A minibinder against antigen WC1.1-like isoform X1

Target, from Euteleosteomorpha (possibly a single domain of the protein): MASRCAGILEMKNQREWRPVHASSFEWDQDATAAVCRQLDCGSAVSTFEIGHQYLGRPVWLINMSCVQSKSELKKCLTGDAFSSDSREIICSDLLTQPNISSFSTDGVSRAKQQGFQVLEGSNFTITCSIKPHFPGGSFTLTFTTSNTAQNYTLPAVNHYTHFLFSAADHTHRGEYRCVYRIYFFGLNFSSESQPLHLTIGGNFTKNQTQKSDTDSLNILTLQE

Starting binder, 64 residues: PMPADWHLTPEYLDLQARADGGNPADRLAFLRALRAWAEANRPDYPPDDDDEDDDPLRLFFPRL

The site had two main parts. The binder's two helices and nearby loops lay against target P132 to G136, Y183 to G186, F48 and I50, a largely nonpolar surface with E88 beside it. A binder strand, residues 55 to 60, paired through backbone hydrogen bonds with target I8, E10 and K12.

All structures were predictions, and every verdict on binding came from scoring those models, with nothing measured. Each design was made from, and compared with, the best one so far, called the parent. Swaps always refer to binder residues.

P56D, in the binder's strand, ranked level with the parent and was not kept. Proline had hydrogen-bonded through its backbone to target K12 and touched K74. Aspartate preserved that bond, leaned on both lysines and formed a salt bridge with K74. Charge pairs near solvent often gain little over hydration, which may be why this one made no difference.

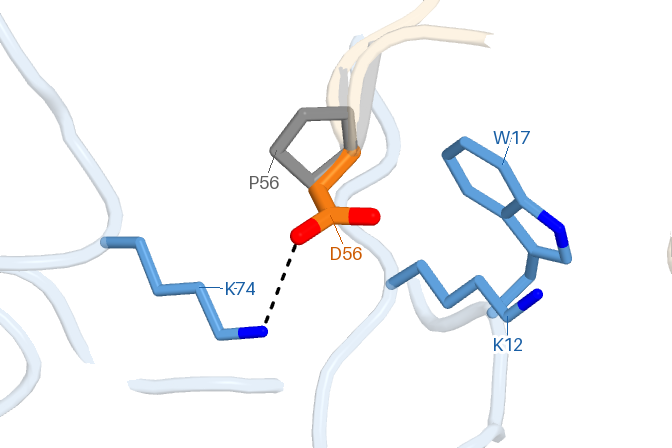
P56D with target K12, W17 and K74; the old side chain is gray, the new one orange and target residues blue. These views use one predicted model apiece and draw its polar contacts as dashes; the text follows the consensus of the predictions, so the two can differ.

P24R, N41Y and L59Q together ranked far lower. In the second helix, R24 only grazed target I50 and G51 where proline had rested on F48, and Y41 lost asparagine's faint contact with P132. In the strand, L59 had nestled among target R4 to G7, L9, L39 and I89, whereas Q59 held no lasting contact. Putting a polar amide in that mostly nonpolar pocket was the likeliest cause, though the swaps were not separated.

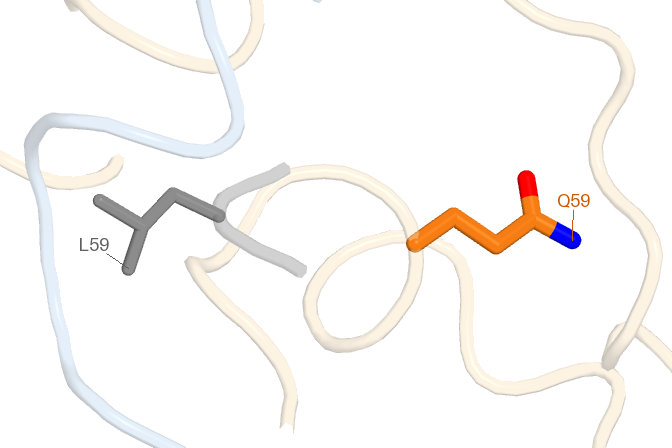
L59Q, with the old binder laid onto the new pose and no target residue near enough to draw.

D5N, in the N-terminal loop, left the ranking unchanged. Neither side chain kept steady contact with the target, so removing the charge apparently mattered little.

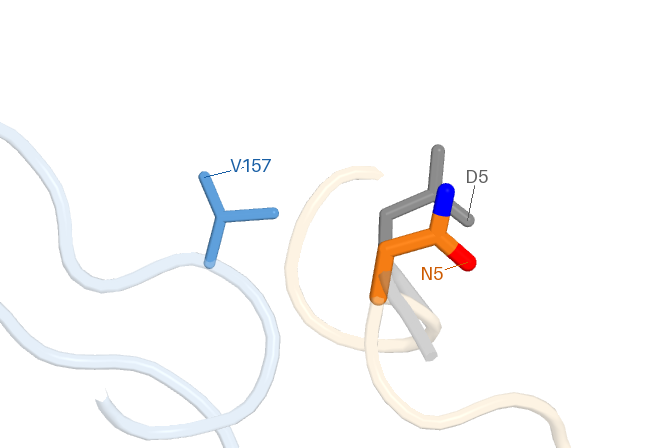
D5N beside target V157.

L31H, in the second helix, ranked neither better nor worse. Leucine had lain against target I8, I50 and F185. Histidine kept all three, reached G7 and hydrogen-bonded to E88. That bond may have offset the cost of placing a polar ring among nonpolar neighbors. The parent stayed as it was.

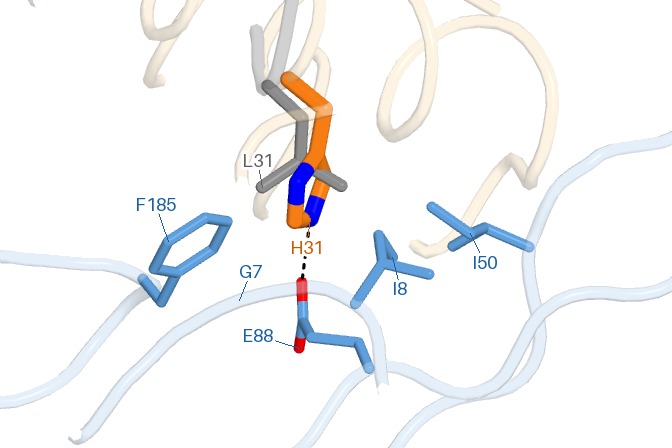
L31H among target G7, I8, I50, E88 and F185.

The strand swap L57N was predicted to impair binding severely. Leucine had fitted against target M11, Q38, L39 and L73, while asparagine left that patch and merely brushed R4. Binder P56 also lost target K74. Since the two side chains are close in size, the result suggested that the patch needed a hydrophobic partner.

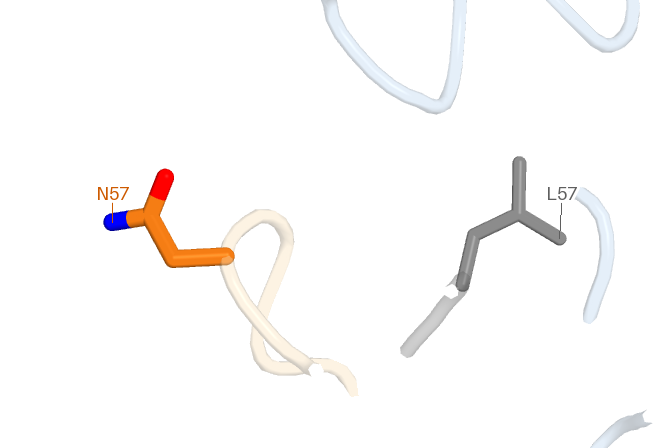
L57N, with the old binder laid onto the new pose and no target residue close enough to show.

The combination of F30Y, R42D and P56R ranked higher and became the parent. Y30, in the second helix, stayed on target F184 and F185 as phenylalanine had. R56 kept the backbone bond to target K12 but no longer touched K74. In the loop after the helix, D42 retained arginine's contacts with target P132 and H133, adding a hydrogen bond to H133 and a salt bridge with R4. Reversing the charge near a target arginine was a plausible source of the gain, but none of the three swaps was tested alone.

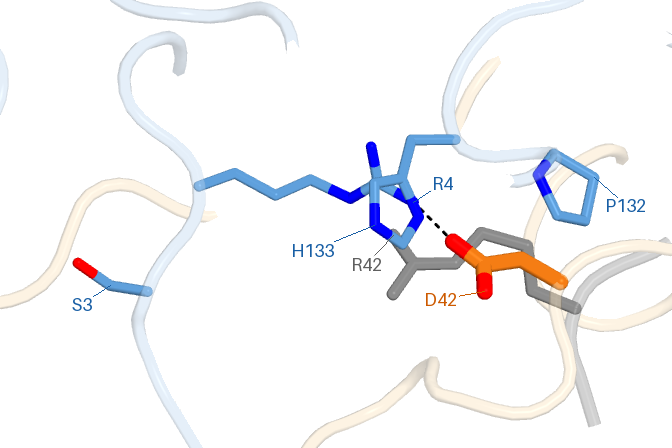
R42D with target S3, R4, P132 and H133.

Y30R was predicted to improve binding further and was carried into the new parent. Arginine lay on target F184 and F185 just as tyrosine had, something its long chain and flat, charged tip allow against aromatic rings. Around it, binder Y12 and Q16 shifted from target P135 and Y183 onto F184, and binder L34 picked up F134. The benefit may have come from this resettling of the helices, since position 30 itself gained no partner.

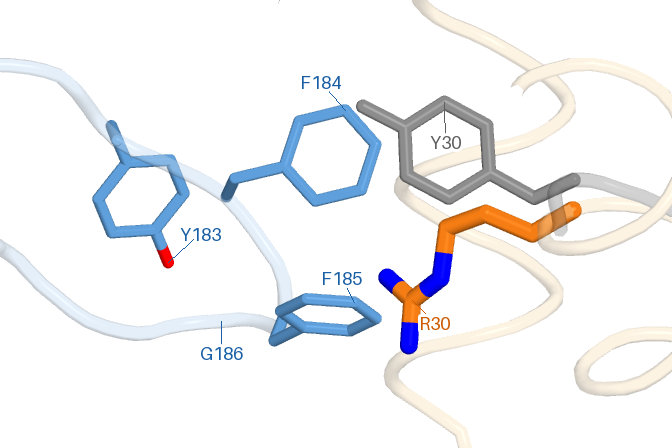
Y30R next to target Y183, F184, F185 and G186.

With F61L, just past the strand, the ranking held steady. Phenylalanine had rested on target R4 and G7, while leucine only skimmed A6 and G7, and binder L59 lost a backbone hydrogen bond to target S3. These contacts seemed dispensable, though the parent kept F61.

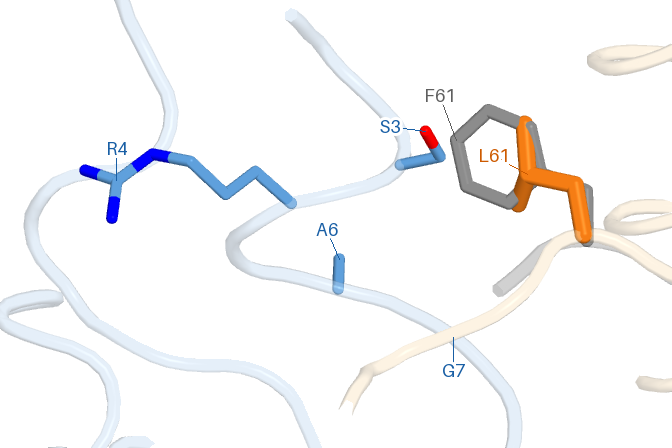
F61L near target S3, R4, A6 and G7.

A design carrying Y12K, A25M and F61M ranked much worse. In the first helix, lysine lost the contact Y12 had made with target F184. M25, in the second helix, gave up alanine's slight touch on Q53, and M61 moved from R4 and G7 to S3. Binder H7 and Q16 also let go of their target partners. As position 61 had tolerated leucine, suspicion fell mainly on losing the Y12 ring, without proof.

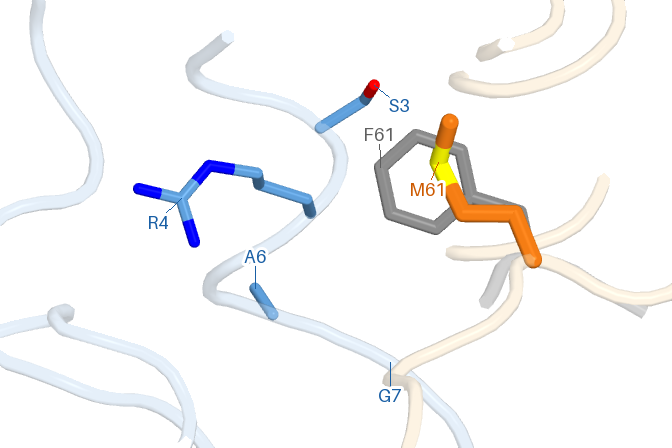
F61M near target S3, R4, A6 and G7.

L57F, R58K and F61E, in and just after the strand, brought no net change in rank and were not kept. F57 retained leucine's contacts with target L9, M11, Q38 and L73 and extended to V20, V35, L39 and V67. K58 kept the backbone bond to target E10 and the contact with W17 but lost arginine's salt bridge to E10. E61 traded phenylalanine's contact with G7 for a salt bridge with R4. Gains and losses may have cancelled; in any case, position 57 had room for a larger hydrophobic group.

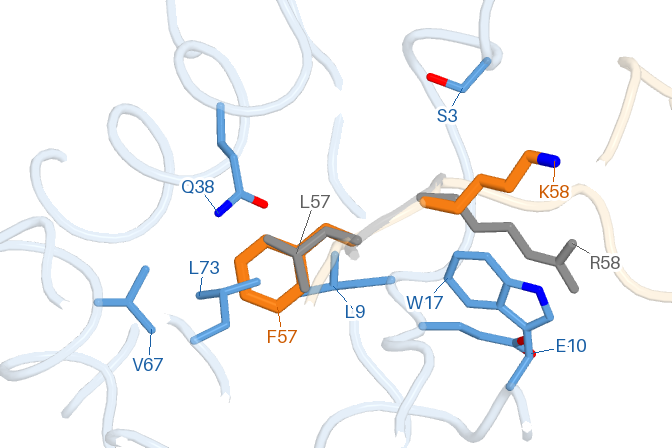
L57F and R58K with target S3, L9, E10, W17, Q38, V67 and L73.

L28I, in the second helix, tied with the parent. Both residues touched target I50, with isoleucine exchanging Y54 for I8 and L55. One set of largely nonpolar contacts appeared as good as the other.

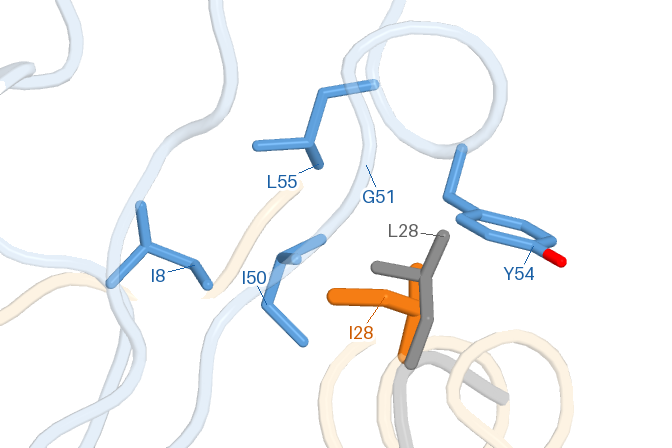
L28I among target I8, I50, G51, Y54 and L55.

Predicted binding was much the same after A4V, in the N-terminal loop. Valine settled against target N158, which alanine had hardly reached, but a small contact at the rim was probably too little to matter.

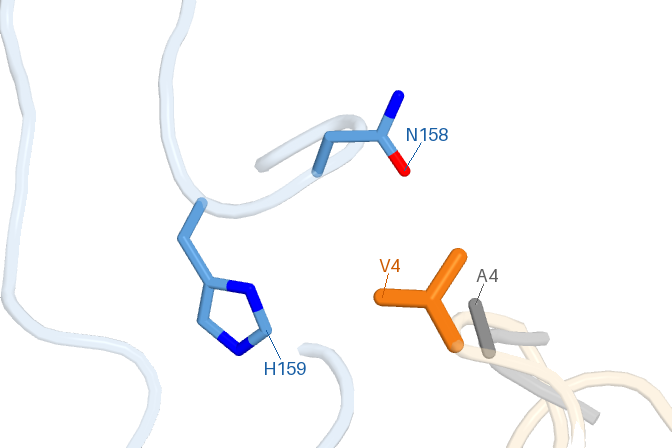
A4V beside target N158 and H159.

W37F, D44W and F61L ranked far below the parent, and the binder could not be placed reliably on the target. In the parent, W37 of the second helix had spanned target P132, F134, P135 and H159, while loop residue D44 had only grazed R4 and K131. F61L alone had been neutral, which pointed to the smaller ring at 37, the bulky replacement for an acid at 44, or the combination. There were no dependable new contacts to distinguish these possibilities.

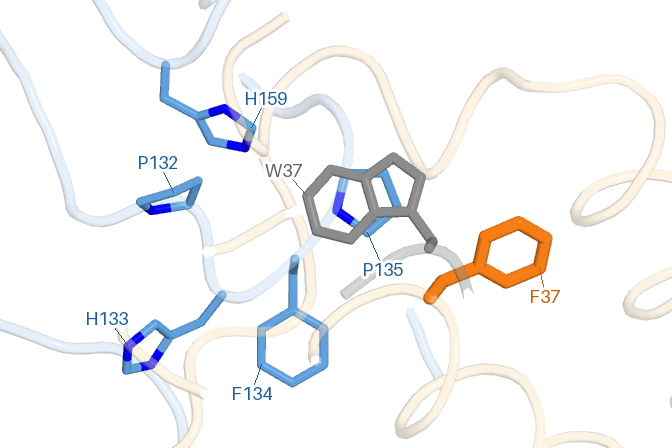
W37F, with the variant laid onto the parent's pose, by target P132, H133, F134, P135 and H159.

R27F, in the second helix, was predicted to impair binding heavily. Arginine had stretched along target F48 and I50 and formed a salt bridge with E88. Phenylalanine touched all three but could not pair with the acid. Farther off, binder W6 lost target P135, and binder Y12 and Q16 lost F184. The salt bridge may therefore have helped hold the whole helical part in position.

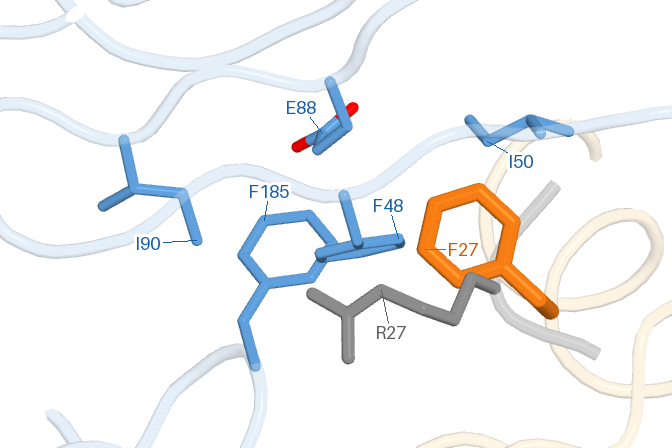
R27F with target F48, I50, E88, I90 and F185.

The parent and the strand swap F60R ranked about equally. Arginine kept the backbone bond to target I8 and dropped phenylalanine's contact with E10, so the backbone seemed to be what counted here. Salt bridges from binder D42 to target R4 and from binder D49 to target K12 also disappeared without evident cost, a caution against crediting any single charge pair.

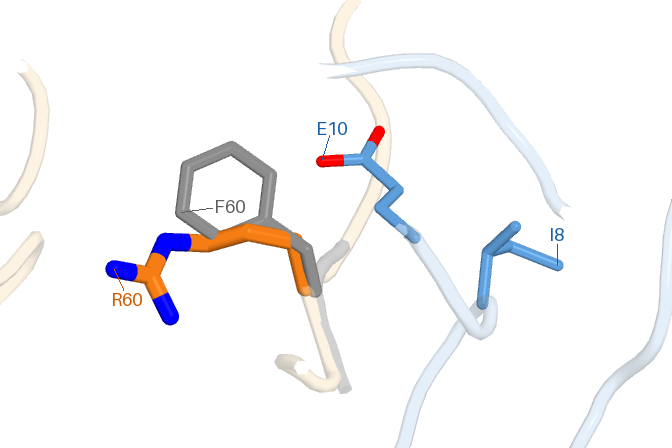
F60R beside target I8 and E10.

Combining D20A, L31T and R56D gave a much lower rank. A20, in the first helix, lost aspartate's hydrogen bond to the backbone of target G186. T31 scarcely reached I8 and E88, where leucine had also covered G7 and F185, and binder Y12, Q16 and R30 all left target F184. D56 kept the backbone bond to K12 and added a salt bridge with K74. Aspartate there had been harmless in the starting binder, so the two shortened helix side chains were the likelier causes.

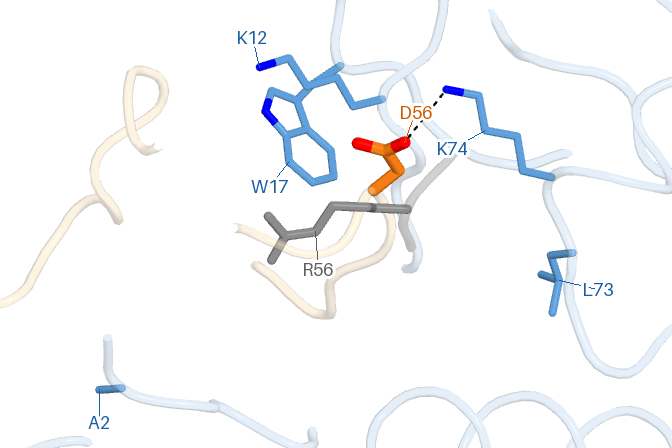
R56D with target A2, K12, W17, L73 and K74.

The best design overall was the one produced by Y30R. It differed from the start by F30R, R42D and P56R, ranked far higher, and had a confidently predicted interface.

Final binder: PMPADWHLTPEYLDLQARADGGNPADRLARLRALRAWAEANDPDYPPDDDDEDDDRLRLFFPRL

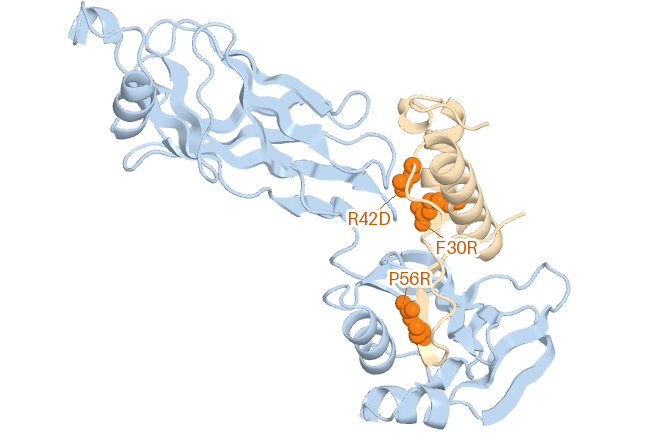
The whole final complex, with the target pale blue, the binder pale orange and side chains that differ from the start as orange spheres.

For this target, the predictions favored a binder strand paired with target I8, E10 and K12 and anchored by hydrophobic side chains: leucine or possibly phenylalanine at 57, against target M11 and L73, and probably leucine at 59, against L9, L39 and I89. On the second helix they favored arginine at 27, paired with target E88, and arginine over tyrosine at 30, on F184 and F185. Position 31 took leucine or histidine. Binder Y12, D20 and W37 looked worth keeping, and D42 and R56 were part of an improvement, although that evidence came only from combined swaps.

Binder positions 4, 5, 28, 60 and 61 tolerated the single swaps tried, and added rim contacts or salt bridges did not reliably raise the rank. The clearest things to avoid were a small polar residue at 57 and an uncharged ring in place of R27. With less certainty, the predictions also argued against a polar residue at 59 and against smaller side chains at 31 and 37.